Reshaping a nanobody interface, swap by swap

How can one binder satisfy both oily and charged patches of a surface? That is the problem posed by this site on a DUF7660 domain-containing protein from Bacillales. Its helices display aromatic and aliphatic side chains that favor burial, alongside glutamates and asparagines that need polar partners when they give up water.

Target sequence: MELYGRVENIKSREDLIKFINYFRKDLQSNGAEWKNVTLADYLEAMEAWVTDMDGYYVNNNEIPPKQPSWKIIADILIASSMYE

Starting nanobody (VHH): QVQLVESGGALVQPGGSLRLSCAASGFTVSSAIMRWYRQAPGKEREWVAGIDPGSGSPSYEDSVKGRFTISRDDARNTVYLQMNSLKPEDTAVYYCAKHEGPLGIPGKKYWGQGTQVTVSS

Computed backbone of the complex, before any changes:
Amino acid sequence: MELYGRVENIKSREDLIKFINYFRKDLQSNGAEWKNVTLADYLEAMEAWVTDMDGYYVNNNEIPPKQPSWKIIADILIASSMYE
Amino acid sequence: QVQLVESGGALVQPGGSLRLSCAASGFTVSSAIMRWYRQAPGKEREWVAGIDPGSGSPSYEDSVKGRFTISRDDARNTVYLQMNSLKPEDTAVYYCAKHEGPLGIPGKKYWGQGTQVTVSS
């Protein structure tokens, strides 16, 4: 899916803006594939992901982030759609 | 054991074409999220194209859309990247990757060793 490839290339604020545009469209056209579609479920998933996300980065041989970045924001947004 | 072996990288002139291959073993390519990435000198690795499991629905980064085509040969357990209308900015080491994570959450990635593509006049 184009959305999930795009998140990996985010480096700038401009990239994040473009990503959010695609992310909104994905909800409209492909929302049945999302696990968390209500605002309440989405925010609950977001909290869970931000709590647990270090494991994801370590599992991919990356240092868990200590500072926010445009990429980390997008990771949080996309993970919140599916994380359980 | 998962293994990915890329081949087909070469030196080509601008406007030329190349087809990259990614031979996979240890898993079935049609059951996995398969992607191509590239890394130009001095730059971070970037996603180029992907192909979904099952249906084989392709996706592309904007700068390659219309020029590159990802495809899959299930009988040979191989993923391809057809690159047309090549430009100097396409110069990079190209990597094939298998994704293991849940849909919508980046999972563990398995990487090949890469194949060099150089576009130069």
């Amino acid at each position: 899916m184009e959305l999930y490839g795009r998140v990996e290339n985010i480096k700038s604020r401009e990239d994040l803006i473009k990503f959010i545009n695609y992310f909104r469209k994905d909800l409209q056209s492909n929302g049945a594939e999302w696990k968390n579609v209500t605002l309440a479920d989405y925010l609950e998933a977001m909290e869970a992901w931000v709590t647990d996300m270090d494991g994801y980065y370590v599992n991919n041989n990356e240092i868990p982030p200590k500072q926010p970045s445009w990429k980390i924001i997008a990771d949080i947004l996309i993970a919140s759609s599916m994380y359980e | 054991q998962v293994q990915l072996v890329e081949s087909g990288g070469a030196l080509v002139q601008p406007g030329g074409s190349l087809r990259l291959s990614c031979a996979a073993s240890g898993f079935t390519v049609s059951s996995a999220i398969m992607r191509w990435y590239r890394q130009a000198p001095g730059k971070e690795r970037e996603w180029v194209a992907g192909i979904d499991p099952g249906s084989g629905s392709p996706s592309y980064e904007d700068s390659v859309k219309g020029r590159f085509t990802i495809s899959r040969d299930d009988a040979r357990n191989t993923v391809y990247l057809q690159m047309n209308s090549l430009k100097p900015e396409d110069t990079a080491v190209y990597y094939c990757a298998k994704h293991e994570g849940p849909l919508g959450i980046p999972g563990k990635k398995y990487w090949g060793q890469g194949t060099q593509v150089t576009v130069s006049s």

Every structure and binding effect here comes from computation, not experiment. Residues are numbered sequentially along each chain, not by an antibody scheme.

At the start, the binder's R35 and Y37 engage target E8, while its framework W47 lies against target G5 and R6. In CDR3, the binder's third recognition loop, I105 rests on target W49, A79, M82 and Y83, and residues 107 to 109 hydrogen-bond to target N59 and N60. Each step changes the running best, initially this design, and its swaps are kept only if the prediction improves.

1. What does D52->S do, given that this CDR2 aspartate hydrogen-bonds to the backbone of target M1? The predicted effect is negative. Serine finds no lasting partner, perhaps because it is too short to reach that backbone in this arrangement.

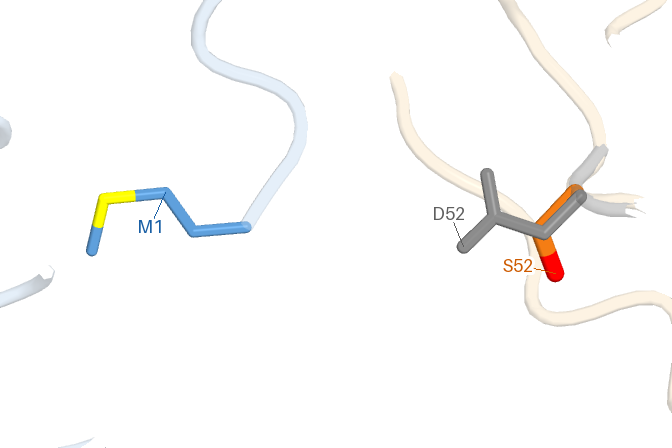
D52->S beside target M1, with the old side chain in gray, the new one in orange and the target in blue. Dashes in these pictures mark polar contacts in a single prediction; a bond that most other predictions lack is treated as absent in the text.

2. In CDR3, G104 grazes target Y4, I78 and A79, and P106 grazes Y56. What follows from G104->F with P106->A? Predicted binding is about the same, and neither swap is kept. F104 only brushes target Y56 and A106 has no stable contact, so the added ring seems to bury little surface.

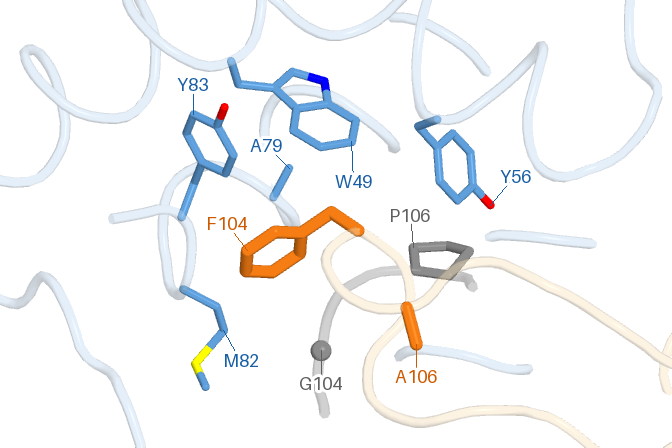
G104->F and P106->A near target W49, Y56 and Y83, with the old binder overlaid on the new pose.

3. Binder S59 in CDR2 rests on target E2, P106 skims Y56, and K108 lies against N59 and bonds to its backbone. How do S59->G, P106->I and K108->T fare? The design is predicted to bind more tightly and becomes the running best. I106 settles against target W49, A79, M82 and Y83, while binder I105 trades W49 and A79 for I78. T108 hydrogen-bonds to target N59, and G59 hardly meets E2. Fuller coverage of the hydrophobic patch is a plausible cause, though no swap is tested alone.

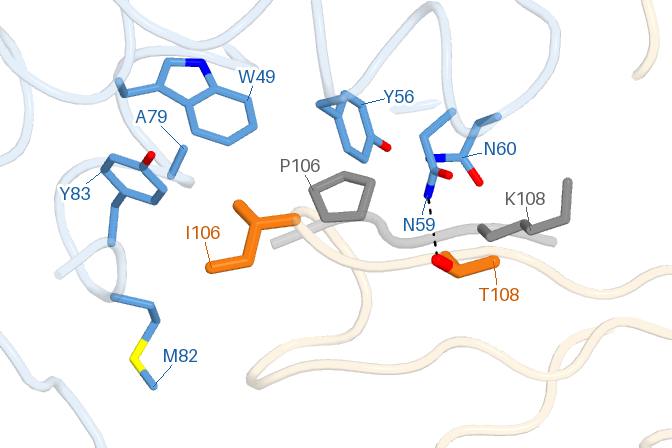
P106->I and K108->T with target W49, N59, A79, M82 and Y83.

4. Binder D52 now only grazes target M1, P58 has no regular partner, and L103 leans on M82. What about D52->G, P58->S and L103->F? The predicted effect is strongly negative, and the binder can no longer be placed reliably. A looser CDR2 or a crowded ring in CDR3 could be responsible, but there are no dependable contacts to tell.

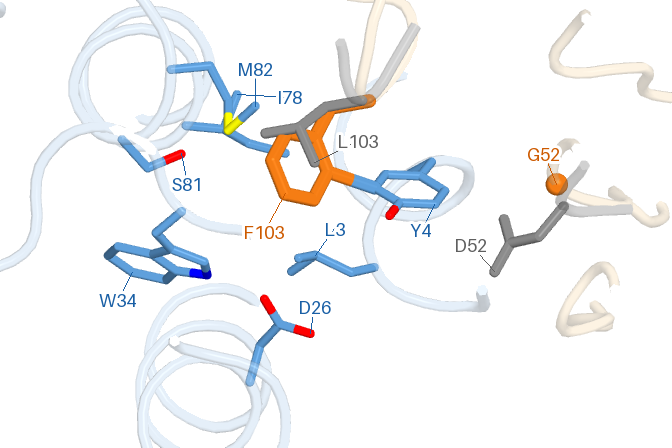
L103->F and D52->G with target residues including Y4, W34, I78 and M82.

5. In CDR1, R35 touches target Y4; in CDR3, I105 touches Y4 and I78, and T108 bonds to N59. Where do R35->S, I105->L and T108->D lead? The variant is predicted to bind much more weakly. S35 loses contact, L105 keeps only Y4, and D108 gives up the bond to N59. The backbone bond from binder G107 to target N60 also goes, suggesting that the loop sits less snugly.

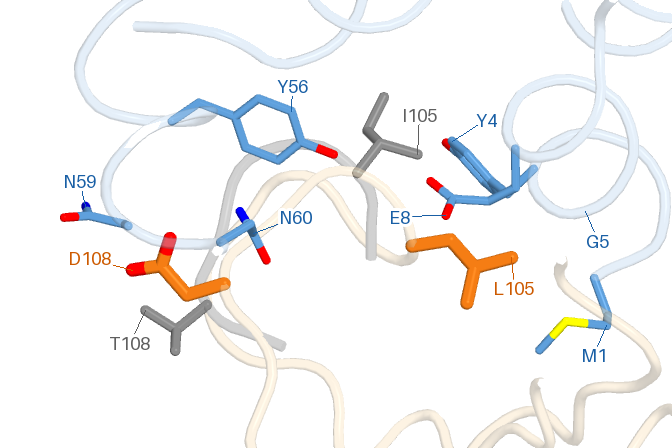
I105->L and T108->D near target Y4, Y56, N59 and N60.

6. Binder I51 has no persistent contact, and D52 still just skims target M1. What happens when I51->T accompanies D52->S? The predicted effect is positive, and both swaps join the running best. Each new residue only brushes target E2, but binder S57 gains a backbone-to-backbone hydrogen bond with it, so CDR2 may be settling differently. Unlike in step 1, D52 has no bond to lose, although T51 could also explain the difference.

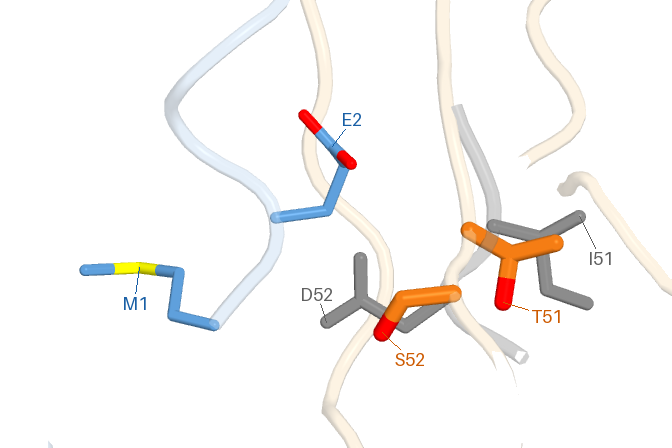
D52->S and I51->T beside target M1 and E2.

7. Besides bonding to target E2, binder S57 touches M1, while P102 in CDR3 rests on M82. Do S57->T and P102->M help or hurt? Predicted binding is far weaker. M102 reaches target K35 as well as M82, but T57 disengages, and a salt bridge between binder D62 and target K18 disappears. The extra reach probably cannot repay these losses.

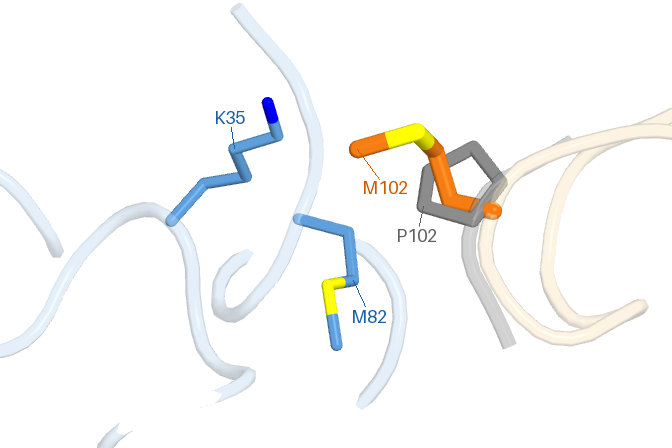
P102->M with target K35 and M82.

8. Binder K109 forms salt bridges with target E8 and E62, hydrogen-bonds to Y56, and lies against N60, to which its backbone also bonds. T51 merely grazes E2. What comes of T51->H with K109->E? The predicted effect is strongly negative. H51 stays marginal, while E109 loses the lysine's contacts and sits near the like charge of target E8. Repulsion is a likely contributor, though the histidine may share the blame.

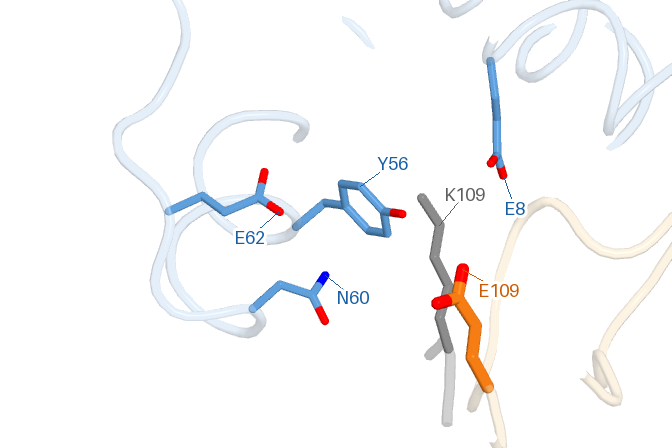
K109->E among target E8, Y56, N60 and E62.

9. Binder R35 now pairs with target E2 and lies on Y4 and G5, T108 bonds to N59, and K109 bridges E8 and E62. How does the site respond to R35->N, T108->S and K109->W? This design is predicted to bind far more weakly, and no trustworthy complex emerges. Removing positive partners of the target's glutamates is a reasonable suspect.

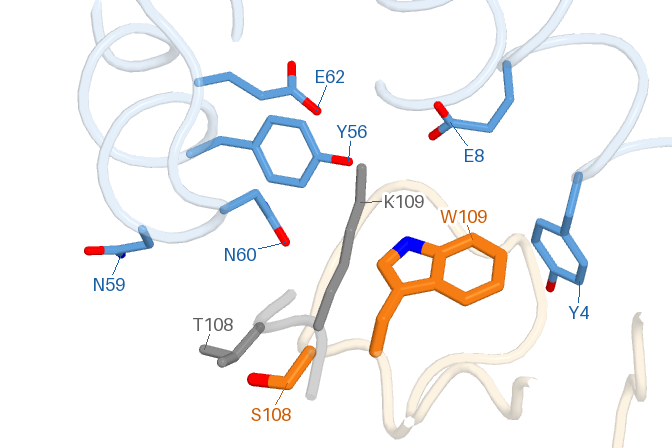
K109->W and T108->S near target E8, Y56, N59, N60 and E62.

10. What does K109->P do alone, in place of the lysine that links target E8, E62, Y56 and N60? The predicted effect is large and negative. P109 holds no lasting contact, and the binder shifts. New salt bridges form elsewhere, but CDR3 loses contacts with target A79 and M82. Proline has neither a charge nor a backbone NH, which probably leaves it unable to anchor this end of the loop.

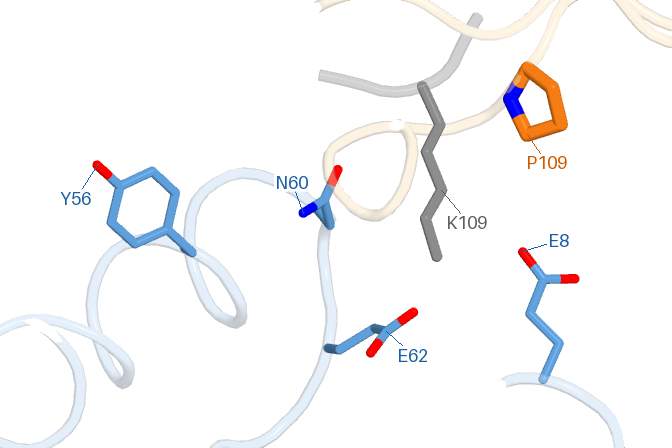
K109->P with target E8, Y56, N60 and E62.

11. Leucine offers an ordinary backbone and a hydrocarbon side chain. How does K109->L fare among the same target partners? It is predicted to bind much more weakly, with no reliable placement on the target. Together with the other swaps at 109, this suggests that the lysine's charged tip is what the site needs.

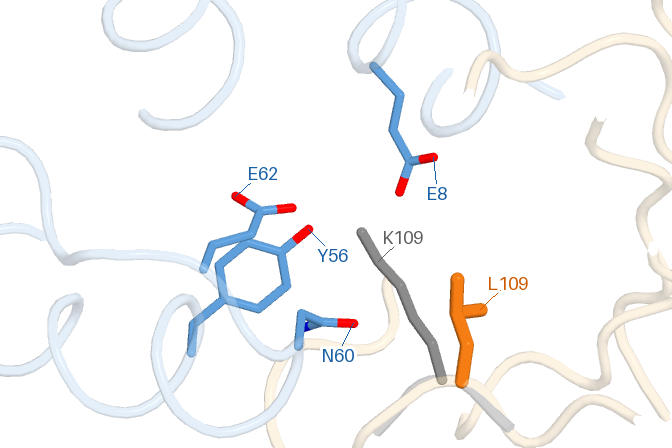
K109->L with target E8, Y56, N60 and E62.

12. Binder P102 touches target M82, L103 touches Y4 and M82, and T108 bonds to N59. What results from P102->L, L103->S and T108->Y? The predicted effect is strongly negative. L102 comes away, S103 only skims the leucine's partners, and Y108 leans on N59 without the hydrogen bond. Reduced hydrophobic cover may explain part of this, as may the lost bond from binder S57 to target E2.

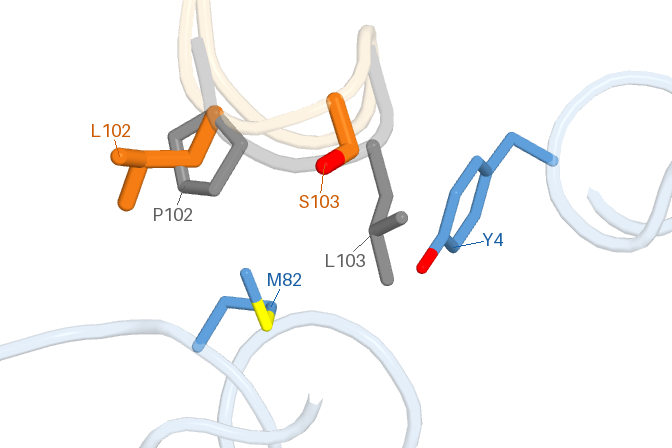
L103->S and P102->L beside target Y4 and M82.

13. Binder P58 and G59 lightly touch target E2, and I105 nestles against Y4, I78 and M82. What if all become leucine, through P58->L, G59->L and I105->L? Predicted binding falls sharply, and the complex is too uncertain for contacts to explain why. I105->L also appears in step 5, which casts suspicion on its different branching, but it has company both times.

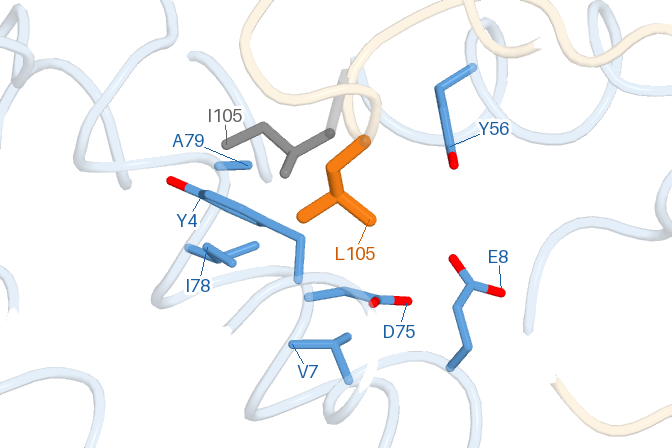
I105->L with target residues including Y4, Y56, I78 and A79.

14. Next to I105 on target Y4, I78 and M82, binder I106 covers W49, A79, M82 and Y83, and the G107 backbone bonds to N60. What do I105->E, I106->L and G107->Y bring? The variant is predicted to bind far more weakly. Y107 keeps the bond and adds contact with target W49 and Y56, but E105 retains only Y4, and L106 exchanges M82 and Y83 for Y56. Placing a charge on an oily surface is probably costly.

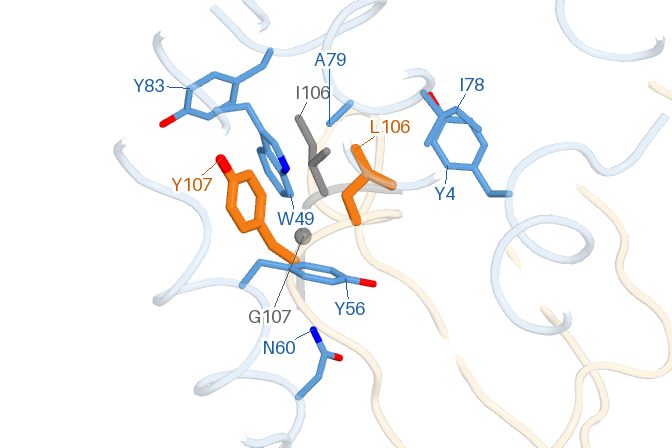
I106->L and G107->Y near target W49, Y56, N60, A79 and Y83.

15. Binder T108 hydrogen-bonds to target N59. What happens with T108->K, which restores the starting residue? The predicted effect is positive, and this becomes the running best. K108 bonds to the backbone of N59, perhaps helped by its reach and by a charge suited to the acidic neighborhood. The gain in step 3 may therefore have come despite the threonine.

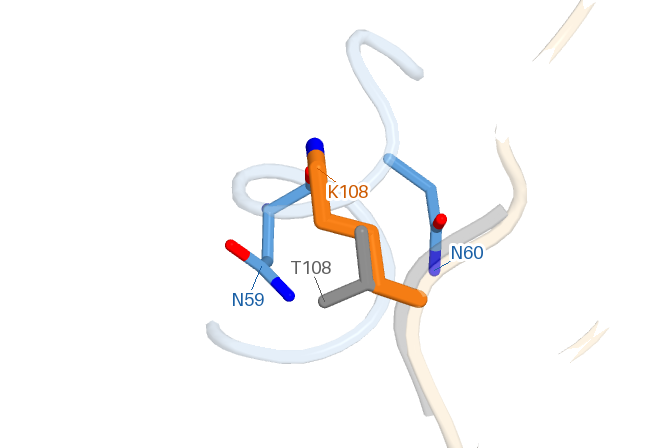
T108->K beside target N59 and N60.

16. In CDR2, G54 has no regular contact with the target. What does G54->N change? The predicted effect is roughly neutral, and the swap is not kept. N54 finds no partner either, presumably remaining in solvent, although binder S57 slips off target M1.

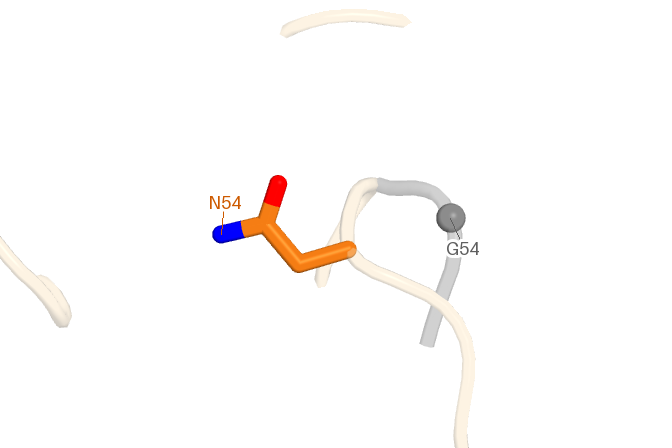
G54->N, with no target residue near enough to draw.

17. Binder R35 pairs with target E2 and touches Y4 and G5, while G59 now bonds to E2 backbone to backbone. How do R35->Y and G59->D compare? The design is predicted to bind more weakly. Y35 keeps the arginine's neighbors but replaces its salt bridge with a hydrogen bond. D59 gains a salt bridge to target R6, while binder S57 loses M1 and E2. The new contacts seem to be worth less than those they displace.

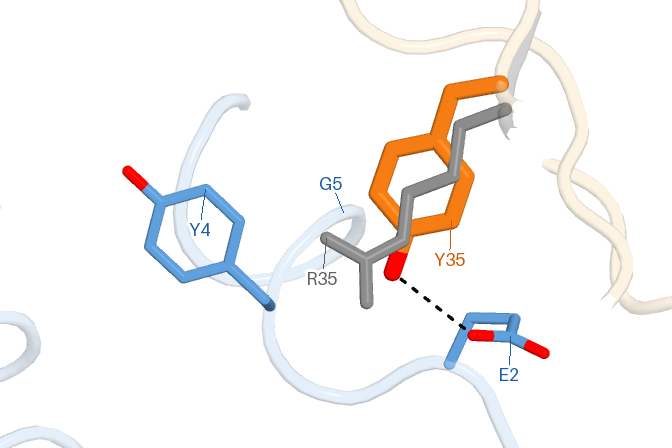
R35->Y with target E2, Y4 and G5.

18. Binder L103 touches target Y4, E33 and M82, and K108 bonds to the backbone of N59. What is the effect of L103->M with K108->Y? It is predicted to be negative. M103 loses E33, Y108 meets N59 without bonding, and binder S57 again lets go of target M1 and E2. Either swap could be responsible.

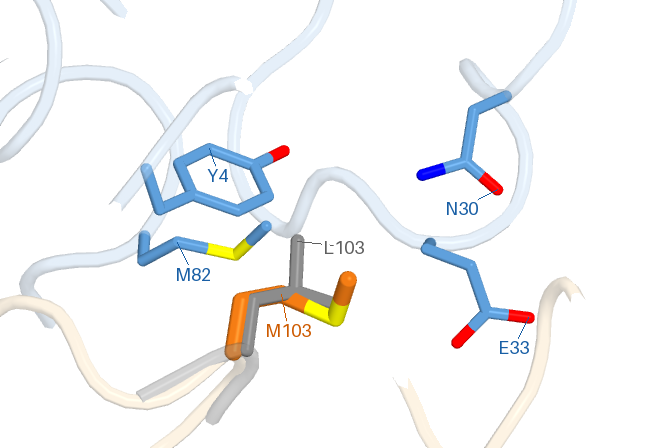
L103->M near target Y4, N30, E33 and M82.

The best design overall comes from step 15. It carries I51->T, D52->S, S59->G and P106->I, has a confidently modelled interface, and is predicted to bind far more tightly than the start.

Final sequence: QVQLVESGGALVQPGGSLRLSCAASGFTVSSAIMRWYRQAPGKEREWVAGTSPGSGSPGYEDSVKGRFTISRDDARNTVYLQMNSLKPEDTAVYYCAKHEGPLGIIGKKYWGQGTQVTVSS

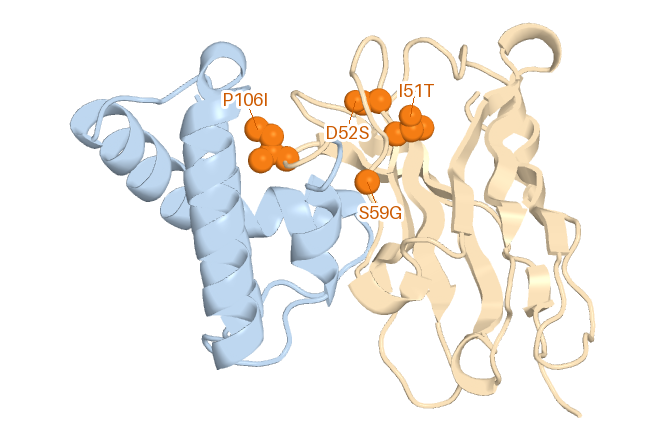
The final complex, with the target in pale blue, the binder in pale orange and side chains that differ from the start as orange spheres.

The predictions favor a CDR3 that runs from hydrophobic to positively charged. Binder P102, L103, I105 and I106 cover the target patch formed by Y4, W49, I78, A79, M82 and Y83, and the G107 backbone holds target N60. Lysine is preferred to threonine at binder position 108, and the clearest preference is for lysine at 109, between target E8 and E62.

Elsewhere, they favor binder R35 against target E2, the framework aromatics Y37 and W47 along the target's first helix, and small CDR2 residues, with S57 and G59 bonding to the backbone of target E2. They argue against removing or reversing the charge at binder position 109. More tentatively, since these swaps come in groups, they disfavor replacing R35, enlarging 57 or 59, and putting polar side chains at 103 or 105.